# Fitting a minibinder to the helical face of L-dopachrome isomerase

How does a small protein grip a surface where greasy leucines lie among hydroxyls, an amide and charges of both signs? Covering the hydrocarbon also strips water from its polar neighbours, which then need new partners. That was the problem posed by this site on L-dopachrome isomerase from Opitutae.

The target sequence: MPLLQVTSNLQLTDSERSNCLLTLSKAIAELLGKKESYVMTSWTSAKMTMGGTEAPCIYLDLQSIRLPEDAPKQLTPELCERVRLTTDIQADRIYINYQDAAPTHWGWNGKTFA

The starting minibinder, 90 residues long: DPYRAARELLERIARLIRESGLGPEAVLETAFQMTIAGYGRMSLDEFTRVVATLQKMRKAINAGRAQGLSDEEILARMERAVQRALRALD

Computed backbone of the complex, before any changes:
């Protein structure tokens, strides 16, 4: 049930974006203890600045039902390192937002998880 | 061997560099496609290590083009990145 939305100004080929998204998909599934079949990731390319510069940066928005309270603290260093290894974007140019979604507000396969 | 799938893939990529006759950019794209195809056989650590190696190959292409290096010189640098990754699995 995790959704990771990735937004970046980094210029990558389709295959490079796929490899990054797949790395993050495995990481999210493993670290949250969820089946990867329920993980969705996406990439949006955008014009971006951070700190007044257009140097490469990346924004991760992770939404999940039943997100453990300590998951943001545990996930952040792991996700930043995987982004660094697969894109060369350094941790100080990565923002991650976490959202714990109510099961009644998360739909899949024609139903909510309520 | 906890790194068997990654080792096998990196060895295939090294062979691609030496034997395909493709230029650096085509080699890199083919390697990314091979890595996607191997996704289900690799652990997270294996997949991350392979993708990081492909990133180093891309950096070798970018630096080599900026320096005006030949394709042969760039391919040699790309292969050295792969060989270093293979040694790191031992």
């Amino acid at each position: 049930m995790p959704l990771l939305q990735v937004t970046s100004n980094l210029q990558l080929t389709d295959s490079e974006r796929s490899n990054c998204l797949l790395t993050l998909s495995k990481a999210i599934a493993e670290l949250l203890g969820k089946k990867e079949s329920y993980v969705m990731t996406s990439w949006t390319s955008a014009k971006m600045t951070m700190g007044g510069t257009e140097a490469p940066c990346i924004y991760l928005d992770l939404q999940s039902i039943r997100l453990p309270e300590d998951a943001p603290k545990q996930l952040t260093p792991e996700l930043c390192e995987r982004v660094r290894l697969t894109t060369d974007i350094q941790a100080d140019r990565i923002y991650i937002n976490y959202q714990d979604a109510a099961p009644t507000h998360w739909g899949w396969n024609g139903k909510t998880f309520a | 061997d906890p790194y068997r799938a990654a080792r096998e893939l990196l060895e295939r990529i090294a062979r691609l560099i030496r034997e395909s006759g493709l230029g650096p950019e085509a080699v890199l794209e083919t390697a990314f496609q091979m890595t996607i195809a191997g996704y289900g056989r690799m652990s997270l650590d294996e997949f991350t290590r392979v993708v990081a190696t492909l990133q180093k190959m891309r950096k070798a292409i970018n630096a080599g083009r900026a320096q005006g290096l030949s394709d042969e010189e760039i391919l040699a640098r790309m292969e050295r990145a792969v060989q270093r990754a293979l040694r790191a699995l031992d």

Every structure and outcome here was computed rather than measured, so take the effects on binding as presumably sensible guesses. Each variant was made from the best design so far, which I'll call the template.

## Leu28Val and Tyr39Leu

Leu28Val with Tyr39Leu brought a large predicted loss in binding. On the binder's second helix, Tyr39 had rested against target Leu22, Lys26 and Glu36, hydrogen bonding to each. Leucine still touched Leu22 and Lys26 but lost those bonds. Binder position 28 gave up only a glancing contact with target Glu16, so I suspect the missing tyrosine, though either mutation could have mattered.

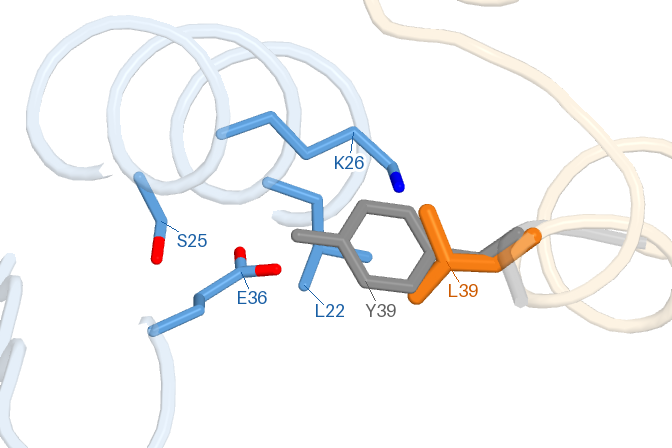
Tyr39Leu beside target Leu22, Lys26 and Glu36, with the old side chain gray, the new one orange and target residues blue. These views use one predicted model apiece and draw its polar contacts as dashes; a bond that most other predictions lack is treated as absent in the text.

## Glu29Asp and Lys59Ala

Carrying Glu29Asp and Lys59Ala, the binder was predicted to bind worse than the template. Its Glu29 had hydrogen bonded to target Ser15, which the shorter aspartate hardly reached. On the third helix, alanine erased the salt bridge from binder Lys59 to target Asp88. Both polar links apparently needed the longer side chains.

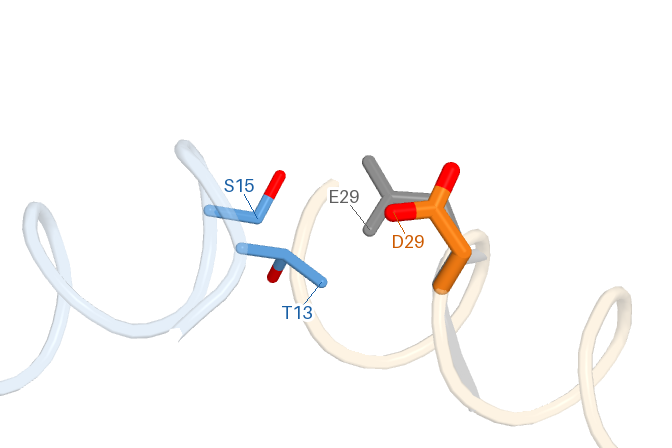
Glu29Asp near target Thr13 and Ser15.

## Tyr39Leu and Phe47Thr

The prediction for Tyr39Leu with Phe47Thr was impaired binding. Leucine again lost target Glu36. On the binder's third helix, Phe47 had spanned target Asn19, Leu22, Thr23 and Lys26, while the small threonine reached only Thr23 and Lys26. The contacts did not clearly explain why this loss was milder than the earlier one involving Tyr39Leu.

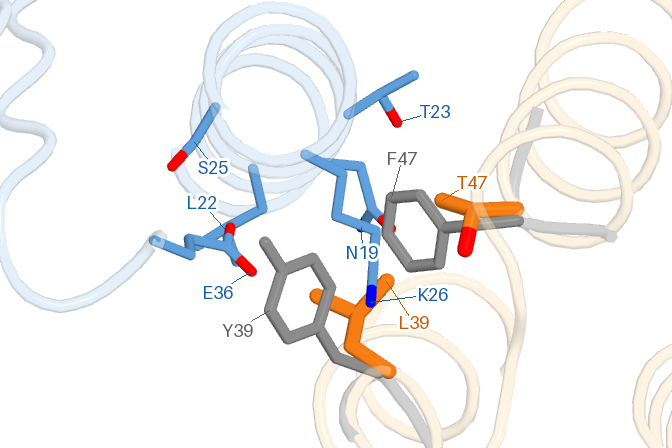
Tyr39Leu and Phe47Thr with target Asn19, Leu22, Thr23, Lys26 and Glu36.

## Glu29Tyr and Leu44Phe

My read on Glu29Tyr with Leu44Phe was a large loss in expected affinity. Binder Leu44, early in the third helix, had nestled among target Lys26, Ala27, Glu30 and Arg82, while binder Glu29 bonded to target Ser15. Aromatic rings may have been too bulky, but the variant could not be placed reliably, leaving its contacts unknown.

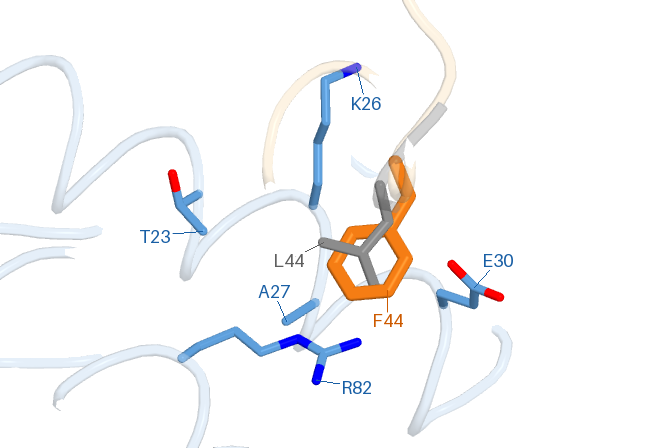
Leu44Phe with target Lys26, Ala27, Glu30 and Arg82.

## Tyr39Glu and Lys59Arg

The modelled interaction suffered with Tyr39Glu and Lys59Arg. The new glutamate formed a salt bridge with target Lys26 but also sat near target Glu36, where like charges plausibly repelled. Binder Met42 lost its backbone hydrogen bond to that lysine too. Arginine at 59, still positive, preserved the bridge to target Asp88.

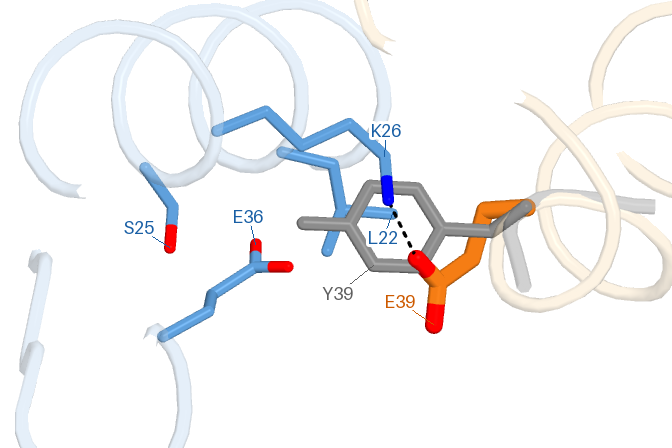
Tyr39Glu with target Leu22, Lys26 and Glu36.

## Glu29Ser and Ser43Tyr

Glu29Ser and Ser43Tyr made the design a poorer binder in the prediction. Serine at 29, like aspartate, seemed too short to hold target Ser15. In the binder's loop, Ser43 had only brushed target Lys26, and tyrosine found no lasting partner. A new salt bridge between binder Asp45 and target Arg82 evidently did not compensate.

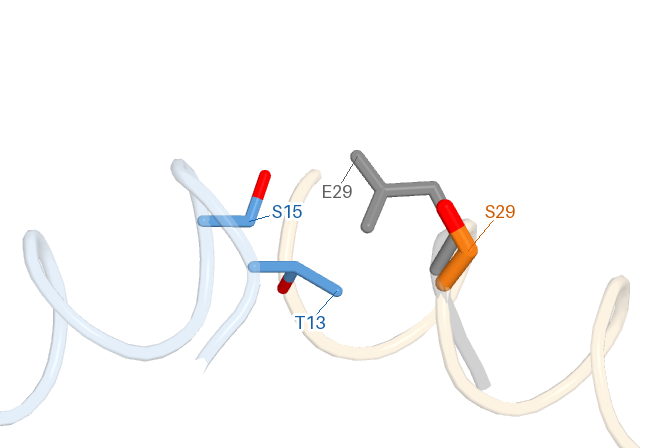
Glu29Ser near target Thr13 and Ser15.

## Tyr39Phe and Arg58Ala

For Tyr39Phe with Arg58Ala, the computed consequence was a loss in binding. Phenylalanine preserved the ring's packing but, lacking the hydroxyl, dropped the hydrogen bonds to target Glu36 and the Leu22 backbone. Alanine meanwhile removed the salt bridge from binder Arg58 to target Glu16. Either polar loss could have been responsible.

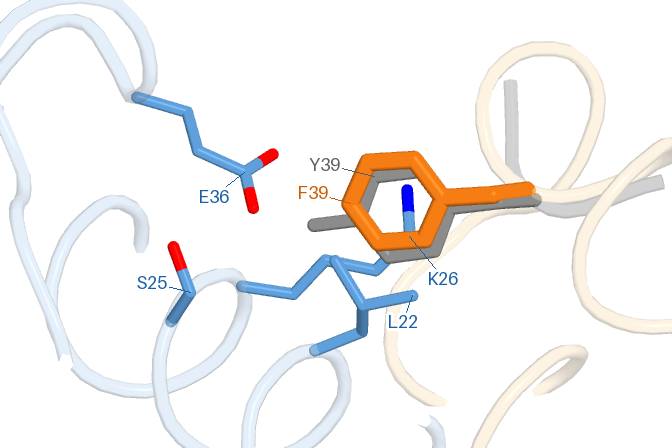
Tyr39Phe with target Leu22, Lys26 and Glu36.

## Gln33Ile and Leu44Met

With Gln33Ile and Leu44Met, the binder was expected to bind less well than the template. Position 33, on its second helix, grazed target Ser15 before and after, and methionine met the same target residues as leucine. Here the contacts offered no explanation.

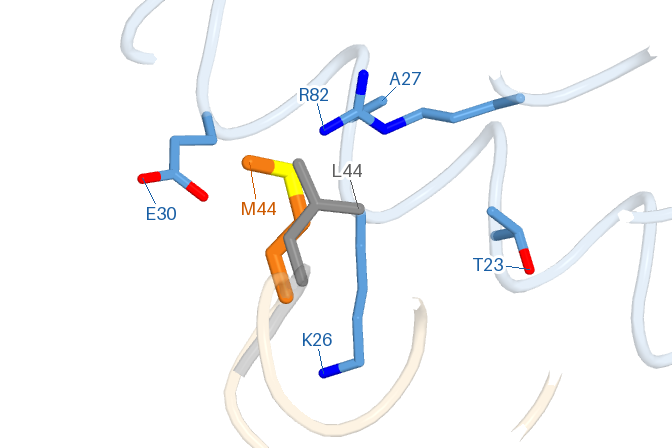
Leu44Met among target Lys26, Ala27, Glu30 and Arg82.

## Ile36Arg and Leu44Gln

Modelling Ile36Arg with Leu44Gln gave weaker binding. On the binder's second helix, Ile36 had lain against target Ser15, Ser18 and Leu22, whereas arginine only skimmed the surface. Glutamine at 44 hydrogen bonded to target Arg82 but gave up packing against it and Glu30. Trading hydrocarbon contact for polar groups looked like a poor bargain here.

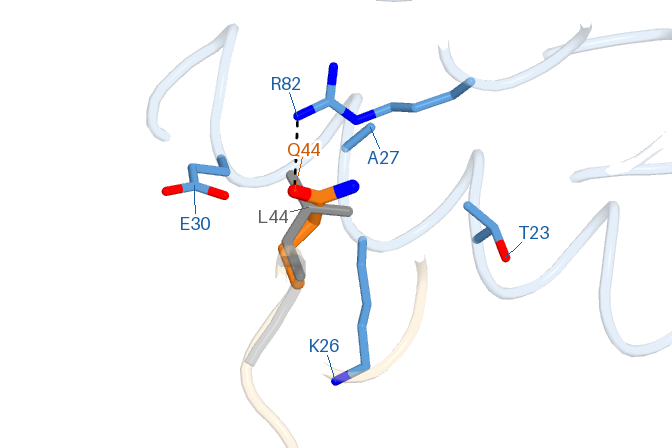
Leu44Gln among target Lys26, Ala27, Glu30 and Arg82.

## Ile36Met and Leu44Lys

I read Ile36Met with Leu44Lys as a steep drop in predicted affinity. No trustworthy arrangement of the complex emerged. Both original side chains had been branched hydrocarbons pressed against the target, and I can only guess that their flexible replacements, one of them charged, fitted less snugly.

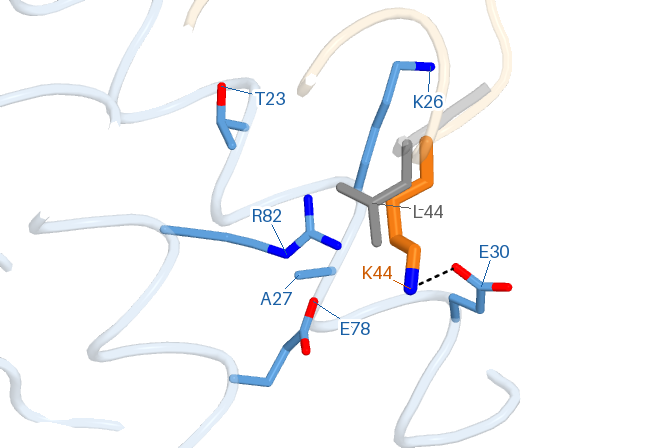
Leu44Lys with target Lys26, Glu30, Glu78 and Arg82.

## Phe32Leu and Leu44Lys

The predicted interaction weakened with Phe32Leu and Leu44Lys. Lysine made salt bridges to target Glu30 and Glu78, but left Ala27 and approached the positive Arg82. On the binder's second helix, leucine at 32 retained the packing against target Ser15, Glu16 and Asn19 but lost the backbone hydrogen bond to Asn19. Binder Phe47 and Val51 also slipped off that asparagine. The starting design remained the template.

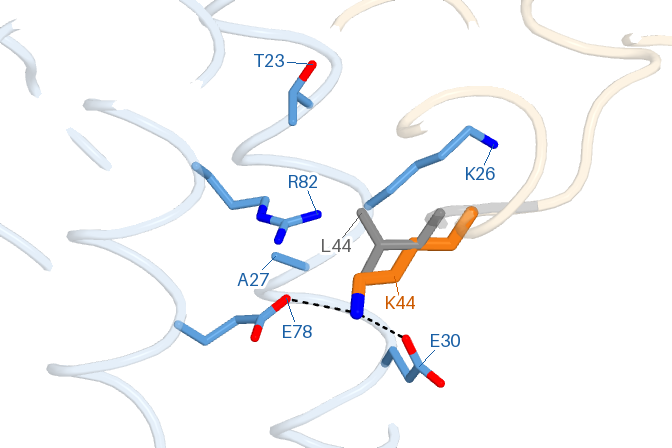
Leu44Lys beside target Ala27, Glu30, Glu78 and Arg82.

## Gln55Tyr and Glu73Gln

Gln55Tyr and Glu73Gln made the design bind better, according to the prediction. On the binder's third helix, Gln55 had simply leaned on target Thr87. Tyrosine packed against target Glu16 and Thr86 and hydrogen bonded to their backbones, while binder Arg58 gained a bond to the backbone of target Gln11. Position 73, on the binder's fourth helix, made no persistent contact either way. Tyrosine was therefore the likelier contributor, though it was never tested alone. Both mutations went into the new template.

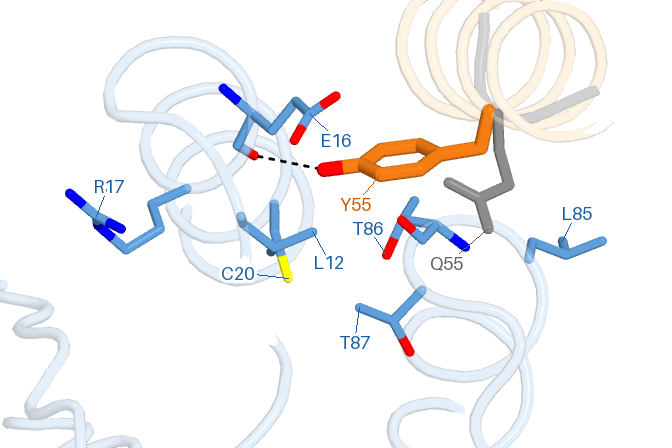
Gln55Tyr with target Glu16, Thr86 and Thr87.

## Arg58Ala and Lys59Glu

Arg58Ala with Lys59Glu led to a large computed loss in binding. In the template, these positive neighbours had paired with target Glu16 and Asp88, respectively. Deleting one charge and reversing the other plausibly spoiled that match, although the variant's position was too uncertain to show it.

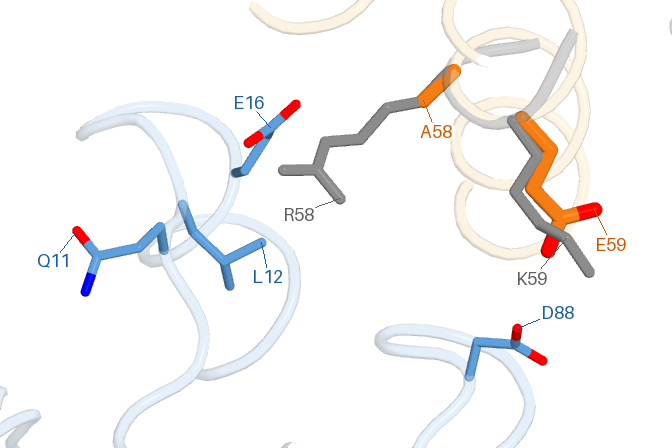
Arg58Ala and Lys59Glu laid onto the template's pose, near target Gln11, Glu16 and Asp88.

## Ile36Ala and Tyr55Lys

Bearing Ile36Ala and Tyr55Lys, the binder fell below the template in predicted binding. Alanine lost the isoleucine's contact with target Ser15 and scarcely reached Asn19 and Leu22. Lysine lay against target Thr87 and Asp88 without the tyrosine's hydrogen bonds to the backbone. Binder Thr48 gained contact with target Leu85, apparently too little to make up the difference.

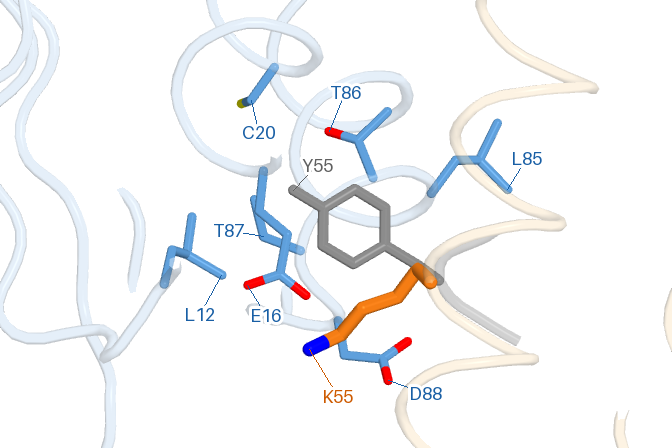
Tyr55Lys with target Glu16, Thr86, Thr87 and Asp88.

## Phe32Asn and Phe47Arg

The calculation for Phe32Asn with Phe47Arg showed greatly improved binding. Both phenylalanines had covered partly polar surface with rings unable to form ordinary hydrogen bonds. Asparagine kept the packing against target Ser15 and Glu16 and the backbone bond to Asn19, and added a side-chain bond to Asn19. Arginine still touched target Leu22 and now hydrogen bonded to Thr23 and to both the side chain and backbone of Asn19.

My inference is that these polar target groups had found suitable partners, though I cannot divide the credit. Elsewhere, binder Thr35, Thr48 and Tyr55 gained packing against target Asn19, Leu85 and Leu12, respectively, while some contacts lapsed, including that of binder Arg58 with target Gln11. This variant became the template.

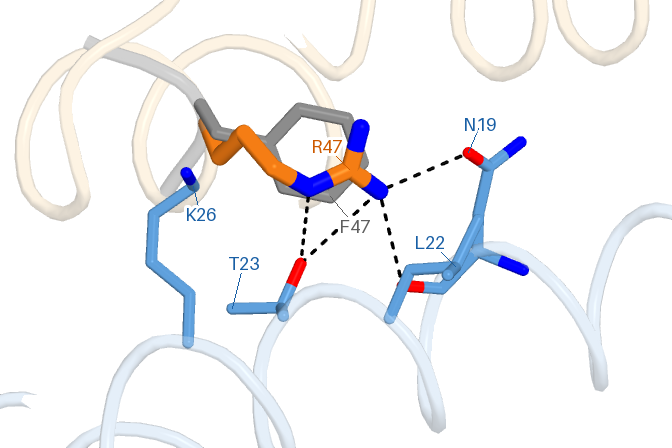
Phe47Arg with target Asn19, Leu22, Thr23 and Lys26.

## Thr48Tyr and Tyr55Leu

The computed interaction suffered badly with Thr48Tyr and Tyr55Leu. Tyrosine at 48 kept the threonine's hydrogen bond to target Arg82 and spread beyond Leu85 onto Thr23, Arg82 and Thr86. Yet binder Leu44, Val51 and Ala52 each lost packing, perhaps displaced by the ring. Leucine at 55 lost target Leu12, Asp88 and the bond to the Thr87 backbone. Neither mutation was kept.

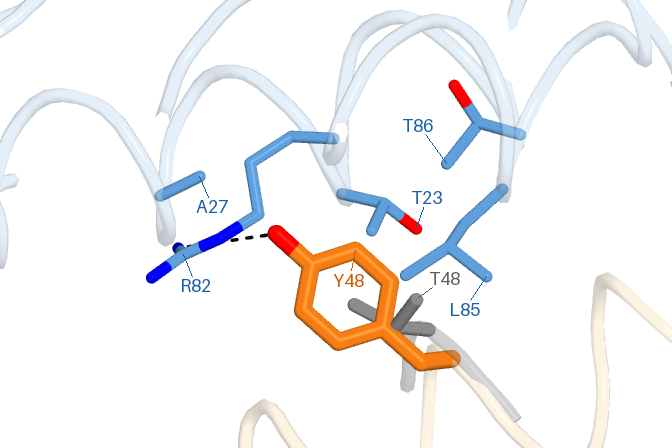
Thr48Tyr with target Thr23, Arg82, Leu85 and Thr86.

## Phe32Asn, Phe47Arg, Gln55Tyr and Glu73Gln together

The best design carried these four mutations. It had a confidently modelled interface and was predicted to bind far better than the start.

Its sequence: DPYRAARELLERIARLIRESGLGPEAVLETANQMTIAGYGRMSLDERTRVVATLYKMRKAINAGRAQGLSDEQILARMERAVQRALRALD

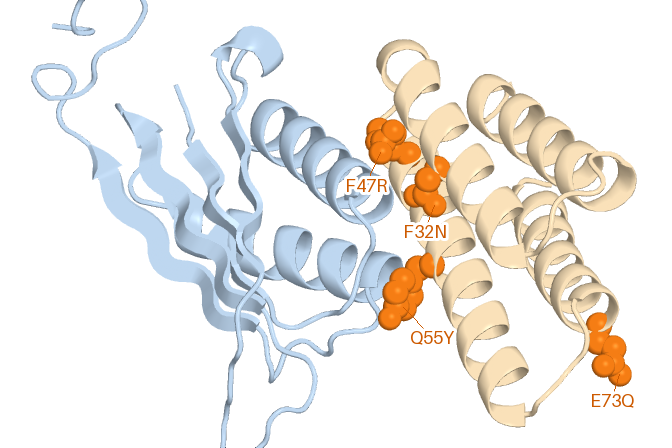
The whole final complex, with the target pale blue, the binder pale orange and the mutated side chains as orange spheres.

So what did this target want? The predictions favored hydrogen-bonding side chains facing target Asn19 and Thr23, supplied by a compact Asn32 and a long Arg47. They favored tyrosines at binder positions 39 and 55, combining packing with hydrogen bonds, and branched hydrocarbons at Ile36 and Leu44. Around these, binder Glu29 reached target Ser15, a small Thr48 met target Arg82 and Leu85, and the positive Arg58 and Lys59 answered target Glu16 and Asp88.

Because mutations always came in pairs, the warnings are tentative. The predictions went against shortening binder position 29, replacing either tyrosine, swapping out 36 or 44 even for other greasy residues, enlarging 48, and removing positive charge from 58 and 59. Above all, they favored giving the target's covered polar groups a partner while preserving the packing around them.